Substitutions in an antibody against a 4Fe-4S ferredoxin-type domain-containing protein

The target was a 4Fe-4S ferredoxin-type domain-containing protein, or one domain of it: MKIKEKFAYWKGVPREEIEWHPTIDETKCVGCGMCATSCGREVFGYNFENNKSYVANPYHCMVGCTSCESWCIYHAISFPDKEKVRDFIKRKNILEKAKKELKEKFKQK

The starting antibody Fv, numbered sequentially along each chain, was: VH: EVQLVESGGGLVQPGGSLRLSCAASGFTSSRTFMHWVRQAPGKGLEWVARILLHDEIERYADSVKGRFTISADTSKNTAYLQMNSLRAEDTAVYYCARNDGDYPDSADYLAYWGQGTLVTVSS VL: DIQMTQSPSSLSASVGDRVTITCRASQDSEYTYYNDLAWYQQKPGKAPKLLIYWIDKLQSGVPSRFSGSGSGTDFTLTISSLQPEDFATYYCQQSQGYRFTFGQGTKVEIK

Structure prediction before any mutation:
């Protein structure tokens, strides 16, 4: 599996090091296509043979994003515990990276 | 008990190819990285490549990119390193290494190592 | 690329001595904020053995005389009371994005 370069990193961390992505329960998915047509990061594919969405590119998902869970009225989409993301941010000291990026983004010194 | 066993090393001419294998047993997690790390005679450790098991996302050191291919067969608990266009500077003991920790907190270090397999690239 | 430089390259010490090995990452602000520094021990003819991960966490089964510390670009492995079995080469390692970078090694000899 390959990750598009523009989605390959989050705060300097290779995206594959952070397991954050949707999971689809195929027993609940009715194939409405809402997730596959609405996600702007190409996370989902669609299988026209069985009319189900599937996760094609899990690591394109933005860390902490859960928008597709909100769109799925059939409750077929779930995510990992978000506390694991918070623990990762603390352990890897990500806030210091964010402080540097804040200064650069808004041209401060 | 966890175990990693490398195989496939040997003597090969420059420009030749070899395929290394790393057989894993006793691990409880498949959601982790497997790495190849090499050590030239009398030298330090050099990271070569990694693969995220099951998702098969591959990363390479610049020195081997385009010549080496890492792969995995999770049904056999085995990882591979296909080495093509071998050069004298590829001569080293090749180790496979991984963790048995929960994803993704075990991406930063290598808790378990195999015994190594020697690759010699010489005329 | 970040280079990892260890000091000293080699040392000799007596049983019972306190030994300190340093590891310095070349300055790269993108990677200096991560808590991913590890230390390994390697004896002749053997594979490396993990001692310390995440700067200061002791791996299971490693004697408590080993400890790690540091921040930013400067890191230290300490052996509080050197034992005969600690004769080995020690390597630091850090991740640079996806690449693992090892220091050049520090050889510890027992007098």
């Amino acid at each position: 599996m390959k990750i598009k370069e523009k989605f390959a990193y989050w705060k300097g961390v290779p995206r594959e090091e952070i397991e954050w992505h949707p999971t689809i329960d195929e027993t609940k998915c009715v194939g409405c296509g809402m997730c596959a047509t609405s996600c702007g990061r190409e996370v989902f594919g669609y299988n026209f043979e069985n009319n189900k969405s599937y996760v094609a590119n899990p690591y394109h998902c933005m860390v902490g994003c859960t928008s597709c869970e909100s769109w799925c009225i059939y409750h077929a989409i779930s995510f990992p515990d978000k506390e694991k993301v918070r623990d990762f941010i603390k352990r890897k000291n990500i806030l210091e990276k964010a402080k540097k990026e804040l200064k650069e983004k808004f041209k401060q010194k | 008990e966890v175990q990693l066993v490398e195989s496939g090393g040997g003597l090969v001419q420059p420009g030749g190819s070899l395929r290394l294998s790393c057989a894993a047993s006793g691990f409880t997690s498949s959601r982790t990285f497997m790495h190849w790390v090499r050590q030239a005679p009398g030298k330090g450790l050099e990271w070569v490549a990694r693969i995220l098991l099951h998702d098969e996302i591959e990363r390479y050191a610049d020195s081997v990119k385009g010549r080496f291919t890492i792969s995995a067969d999770t049904s056999k608990n085995t990882a591979y390193l296909q080495m093509n266009s071998l050069r004298a500077e590829d001569t080293a003991v090749y180790y496979c290494a991984r963790n048995d920790g929960d994803y993704p907190d075990s991406a930063d270090y290598l808790a378990y190592w195999g015994q190594g397999t020697l690759v010699t690239v010489s005329s | 690329d970040i280079q990892m430089t260890q000091s000293p390259s080699s040392l000799s010490a007596s049983v019972g001595d306190r030994v300190t090995i340093t590891c310095r990452a070349s300055q790269d602000s993108e990677y200096t904020y991560y808590n991913d520094l590890a230390w390994y021990q390697q004896k002749p003819g053997k594979a490396p053995k993990l001692l310390i991960y995440w700067i200061d966490k002791l791996q299971s089964g490693v004697p408590s005389r080993f400890s790690g510390s540091g921040s930013g670009t400067d890191f230290t492995l300490t052996i509080s009371s050197l034992q005969p079995e600690d004769f080995a080469t020690y390597y630091c390692q850090q991740s640079q994005g996806y690449r693992f970078t090892f220091g050049q090694g520090t050889k510890v000899e027992i007098k």

All structures and binding effects described here were inferred by computation, not observed.

The first mutant changed heavy-chain arginine 50 to asparagine. Arg50 had formed salt bridges with target Glu16 and Glu17. Predicted binding was greatly diminished. No reliable pose emerged, probably because a short, neutral side chain could not pair with these acids.

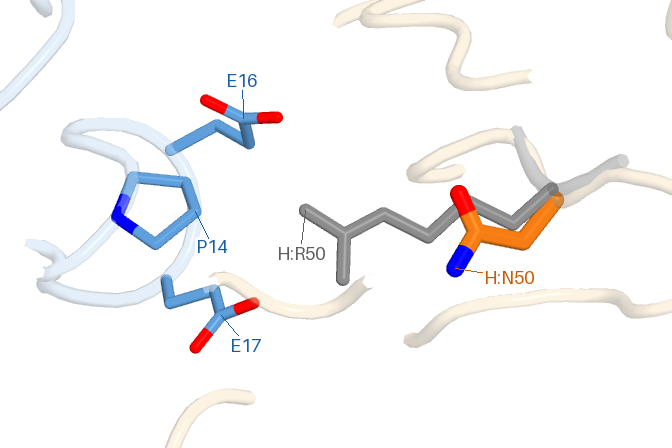
Heavy-chain arginine 50 to asparagine, overlaid on the earlier pose near target Glu16 and Glu17, with the old side chain gray, the new one orange and target residues blue. Dashes in these pictures mark polar contacts in a single prediction; the description keeps to bonds found in a majority of the models.

Heavy-chain arginine 50 to valine was paired with heavy-chain isoleucine 57 to phenylalanine. Ile57 had packed against target Met1, Ile3, Glu16 and Tyr59. This mutant was predicted to bind far less strongly. Its placement was uncertain, and losing the Arg50 charge may have been enough to explain the decline.

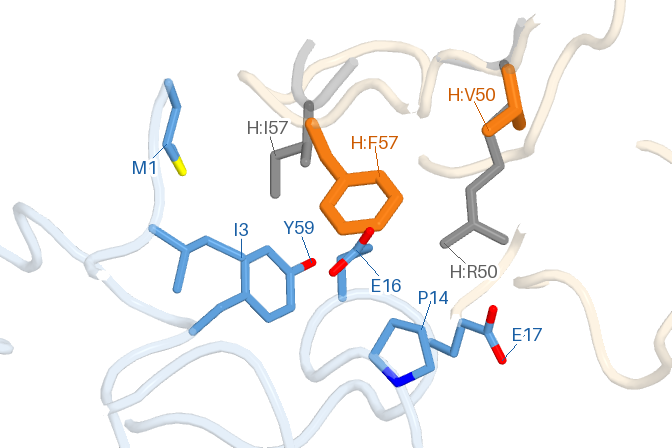
Heavy-chain arginine 50 to valine and isoleucine 57 to phenylalanine, overlaid on the earlier pose near target Met1, Ile3, Glu16, Glu17 and Tyr59.

Light-chain tyrosine 98 to leucine replaced a ring that rested on target Pro14. The mutant was expected to bind much less tightly than the current lead, still the starting design. Leucine touched both Pro14 and target Tyr9, and heavy-chain Arg59 gained a hydrogen bond to the backbone of target Ala8. These contacts did not explain the loss.

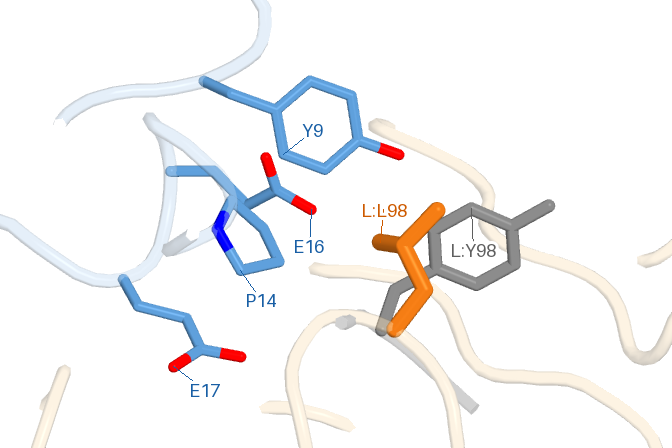
Light-chain tyrosine 98 to leucine, near target Tyr9 and Pro14.

Heavy-chain aspartate 108 to glutamate lengthened an acid that bridged to target Arg91 and Lys92 while lying near the like-charged target Glu17. Modelled binding was diminished. The salt bridges and the proximity to Glu17 remained, but light-chain Tyr33 lost its backbone hydrogen bond to target Asn93. The longer side chain may have shifted the fit.

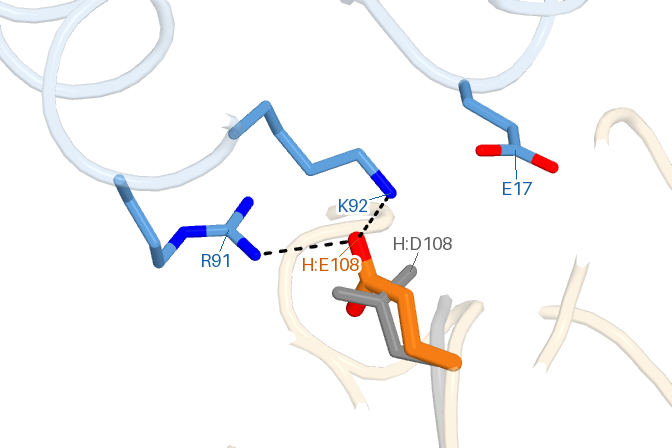
Heavy-chain aspartate 108 to glutamate, near target Glu17, Arg91 and Lys92.

Heavy-chain arginine 50 to asparagine was then combined with light-chain tyrosine 33 to phenylalanine. Tyr33, besides its backbone bond, had packed against target Glu96. Binding was computed to be far weaker. As with Asn50 alone, no dependable pose appeared, so little was learned about Phe33.

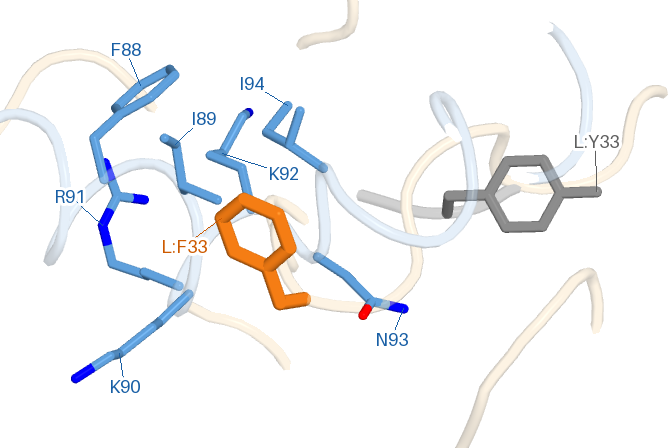
Light-chain tyrosine 33 to phenylalanine, overlaid on the earlier pose near target Lys92, Asn93 and Ile94.

Heavy-chain aspartate 108 to proline removed the acid facing target Arg91 and Lys92. The mutant was expected to bind much less tightly than the current lead. It could not be placed with confidence. Proline restricts the backbone and may have distorted the third heavy-chain binding loop.

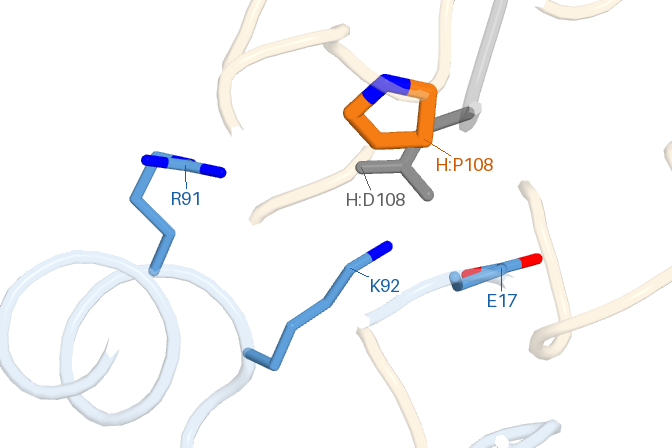
Heavy-chain aspartate 108 to proline, near target Glu17, Arg91 and Lys92.

Heavy-chain arginine 50 to alanine and isoleucine 57 to leucine altered two residues that met target Glu16. Predicted binding fell sharply, and the pose was unresolved. Every mutant lacking Arg50 had fared this way, suggesting that its salt bridges anchored the interface. Leucine's own effect remained unknown.

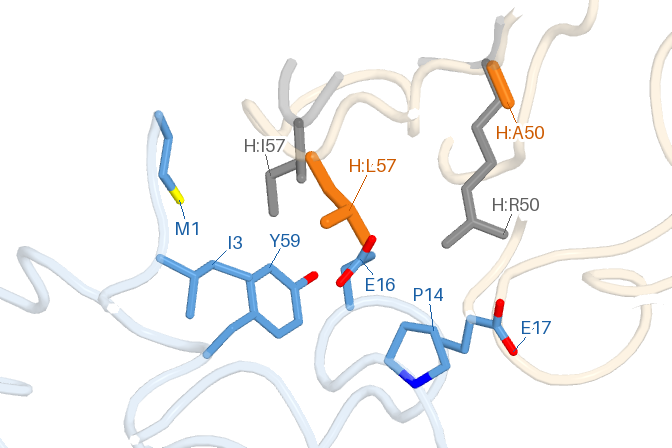
Heavy-chain arginine 50 to alanine and isoleucine 57 to leucine, overlaid on the earlier pose near target Met1, Ile3, Glu16, Glu17 and Tyr59.

Heavy-chain aspartate 55 to lysine accompanied heavy-chain aspartate 108 to tyrosine. Asp55 had packed against and hydrogen-bonded to target Tyr59, while Asp108 paired with target Arg91 and Lys92. The mutant was predicted to bind far less strongly. No credible pose was found, and either the charge reversal or the bulky ring could have been responsible.

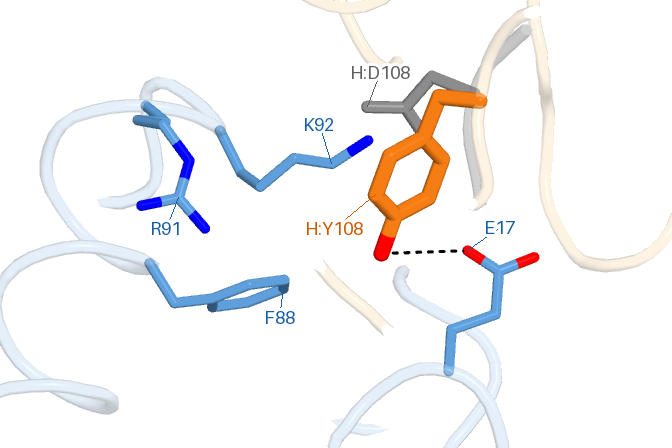
Heavy-chain aspartate 108 to tyrosine, near target Glu17, Phe88, Arg91 and Lys92.

Light-chain glutamate 30 to tyrosine came with light-chain tyrosine 34 to glutamate. Glu30 had only grazed target Lys97 and Lys100, whereas Tyr34 bonded to the backbone of target Lys11 and packed against Val13, Lys92 and Ile94. The mutant was expected to bind about as well as the current lead, and was not kept. Glu34 made no lasting contact, but Tyr30 lay against target Lys11, Gly12, Lys97 and Glu101, hydrogen-bonding to the last. One ring's gain may have offset the other's loss.

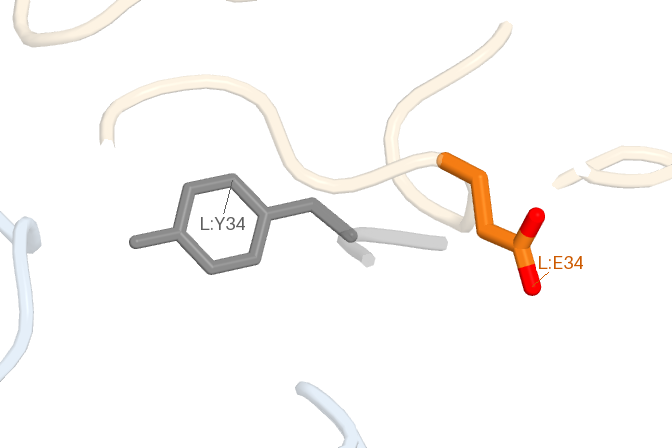
Light-chain tyrosine 34 to glutamate, with the old binder overlaid on the new pose and no target residue close enough to draw.

Heavy-chain proline 104 to tryptophan was tested with light-chain tyrosine 33 to phenylalanine. Pro104 had touched target Glu17 and Ile18, and Tyr33 had met target Asn93 and Glu96. Predicted binding was enhanced, and this mutant became the current lead. Trp104 spread across target Ile18, Glu19, Trp20, Lys84, Val85 and Phe88, and its backbone bonded to Arg91. Phe33 kept the earlier contacts and added target Lys97 and Lys100. Covering a largely nonpolar patch with tryptophan plausibly helped, although neither substitution was tested alone.

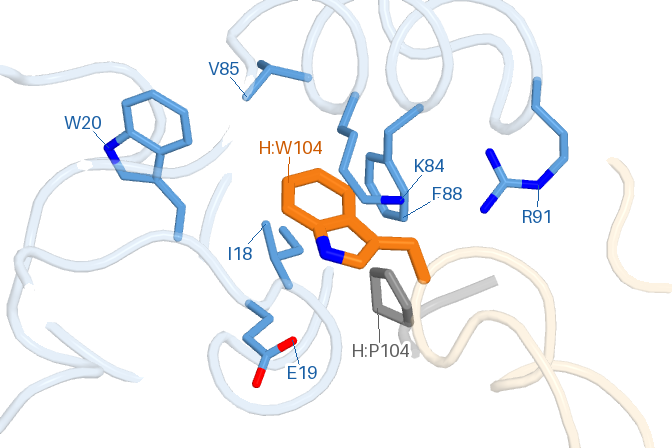
Heavy-chain proline 104 to tryptophan, near target Ile18, Trp20, Val85 and Phe88.

Heavy-chain aspartate 55 to arginine replaced a residue that now touched target Met1 as well as bonding to Tyr59. Binding was computed to be far weaker, with no trustworthy pose. Together with the Lys55 mutant, this suggested that a long, basic side chain fitted poorly here.

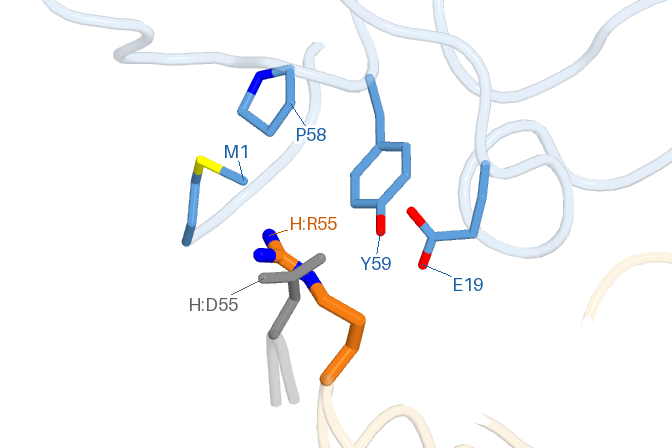
Heavy-chain aspartate 55 to arginine, near target Met1, Glu19 and Tyr59.

Heavy-chain isoleucine 57 to lysine put a charge where isoleucine had packed against target Met1, Ile3, Glu16 and Tyr59. The mutant was expected to bind much less tightly than the current lead. Its pose was uncertain. Despite the nearby glutamate, this mostly nonpolar site probably suited a compact hydrophobic residue better.

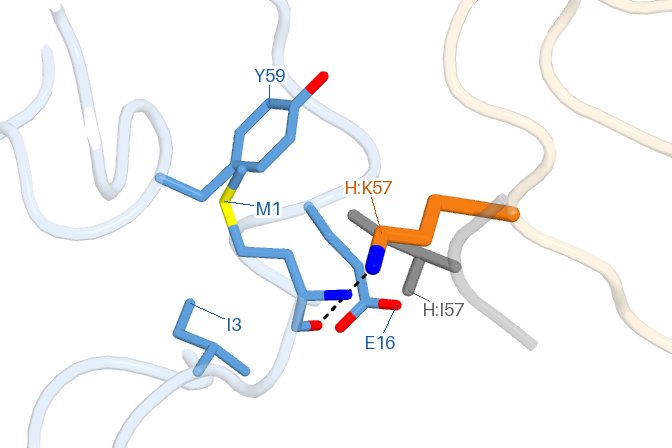
Heavy-chain isoleucine 57 to lysine, near target Met1, Ile3, Glu16 and Tyr59.

Heavy-chain tyrosine 103 to serine was paired with heavy-chain aspartate 108 to serine. In the current lead, Tyr103 bonded to the backbone of target Glu16 and touched Glu17 and Glu19, while Asp108 bridged to target Lys92 and lay near Glu17. Modelled binding was enhanced, and both substitutions were carried forward.

Neither serine held a steady target contact. Heavy-chain Arg31 took up a bond to the Glu16 backbone, heavy-chain Asp105 reached target Phe88, and the backbone of light-chain Asn35 bonded to target Arg91. Heavy-chain Asp102 lost a salt bridge to target Lys84, and Trp104 lost its bond to Arg91. Smaller side chains may have let the loop settle and eased repulsion from Glu17, but their separate contributions were unknown.

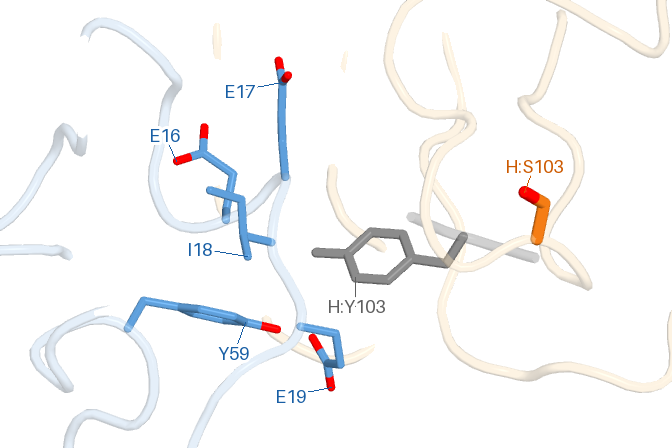
Heavy-chain tyrosine 103 to serine, near target Glu16, Glu17 and Glu19.

Heavy-chain leucine 52 to lysine replaced a residue that had only packed against target Tyr59. The mutant was predicted to bind more strongly and became the current lead. Lys52 formed a salt bridge with target Glu19 and hydrogen bonds to Tyr59 and the Glu16 backbone. Reaching this acidic, polar site probably outweighed the loss of Arg31's bond to Glu16 and a new closeness between heavy-chain Asp55 and Glu19.

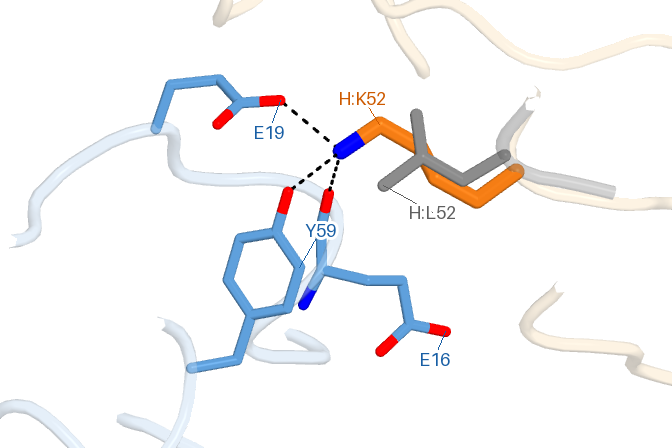
Heavy-chain leucine 52 to lysine, near target Glu16, Glu19 and Tyr59.

Light-chain asparagine 35 to tryptophan changed a residue that hydrogen-bonded to target Arg91 through both backbone and side chain. The mutant was expected to bind less tightly than the current lead. Trp35 made no persistent contact, and neighbouring Tyr31 and Thr32 lost their respective contacts with target Lys100 and Lys97, although other packing appeared. The large ring probably could not reproduce asparagine's close polar fit.

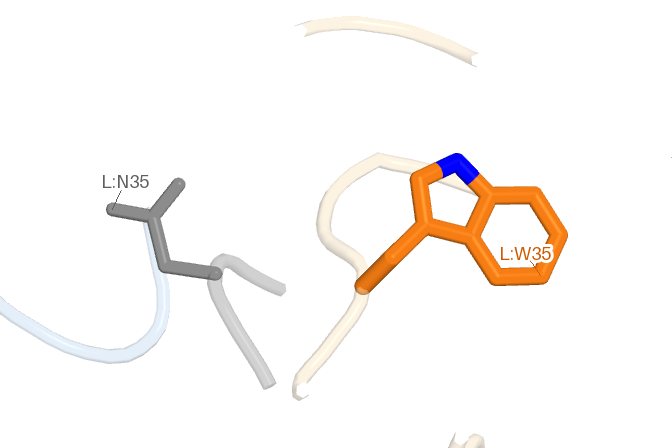
Light-chain asparagine 35 to tryptophan, with the old binder overlaid on the new pose and no target residue close enough to draw.

The best design carried heavy-chain Lys52, Ser103, Trp104 and Ser108 with light-chain Phe33. It had a confidently modelled interface and was predicted to bind far better than the starting antibody. Its sequence was: VH: EVQLVESGGGLVQPGGSLRLSCAASGFTSSRTFMHWVRQAPGKGLEWVARIKLHDEIERYADSVKGRFTISADTSKNTAYLQMNSLRAEDTAVYYCARNDGDSWDSASYLAYWGQGTLVTVSS VL: DIQMTQSPSSLSASVGDRVTITCRASQDSEYTFYNDLAWYQQKPGKAPKLLIYWIDKLQSGVPSRFSGSGSGTDFTLTISSLQPEDFATYYCQQSQGYRFTFGQGTKVEIK

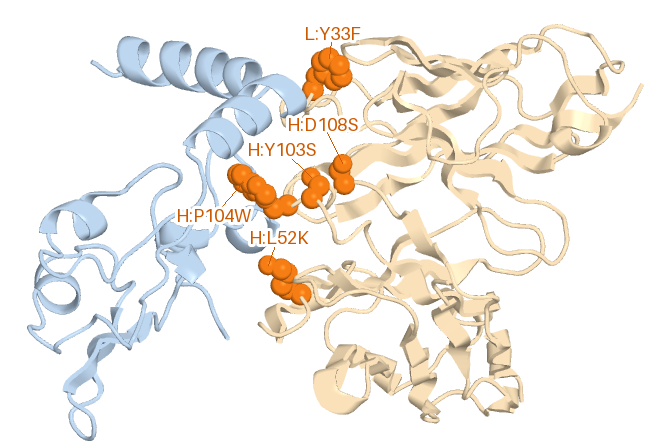
The final complex, with the target pale blue, the binder pale orange and side chains that differ from the start shown as orange spheres.

Overall, the predictions favored positive charge aimed at target Glu16, Glu17 and Glu19, supplied by heavy-chain Arg50, Lys52 and Arg59. Beside target Met1 and Tyr59, they favored keeping the short, hydrogen-bonding heavy-chain Asp55 and the hydrophobic Ile57. The best combination also placed a large aromatic at heavy-chain 104, over target Ile18, Val85 and Phe88, with small residues at 103 and 108. Target Arg91 and Lys92 were met by light-chain Asp36, with heavy-chain Asp105 and the small polar light-chain Asn35 also holding Arg91, while the aromatic light-chain Phe33 and Tyr34 engaged the region around target Asn93 and Ile94.

The predictions argued against replacing heavy-chain Arg50 with a neutral residue, adding basic side chains at heavy-chain 55 or 57, and putting proline or a longer side chain at heavy-chain 108. On the light chain, they disfavored tryptophan at 35 and leucine in place of Tyr98.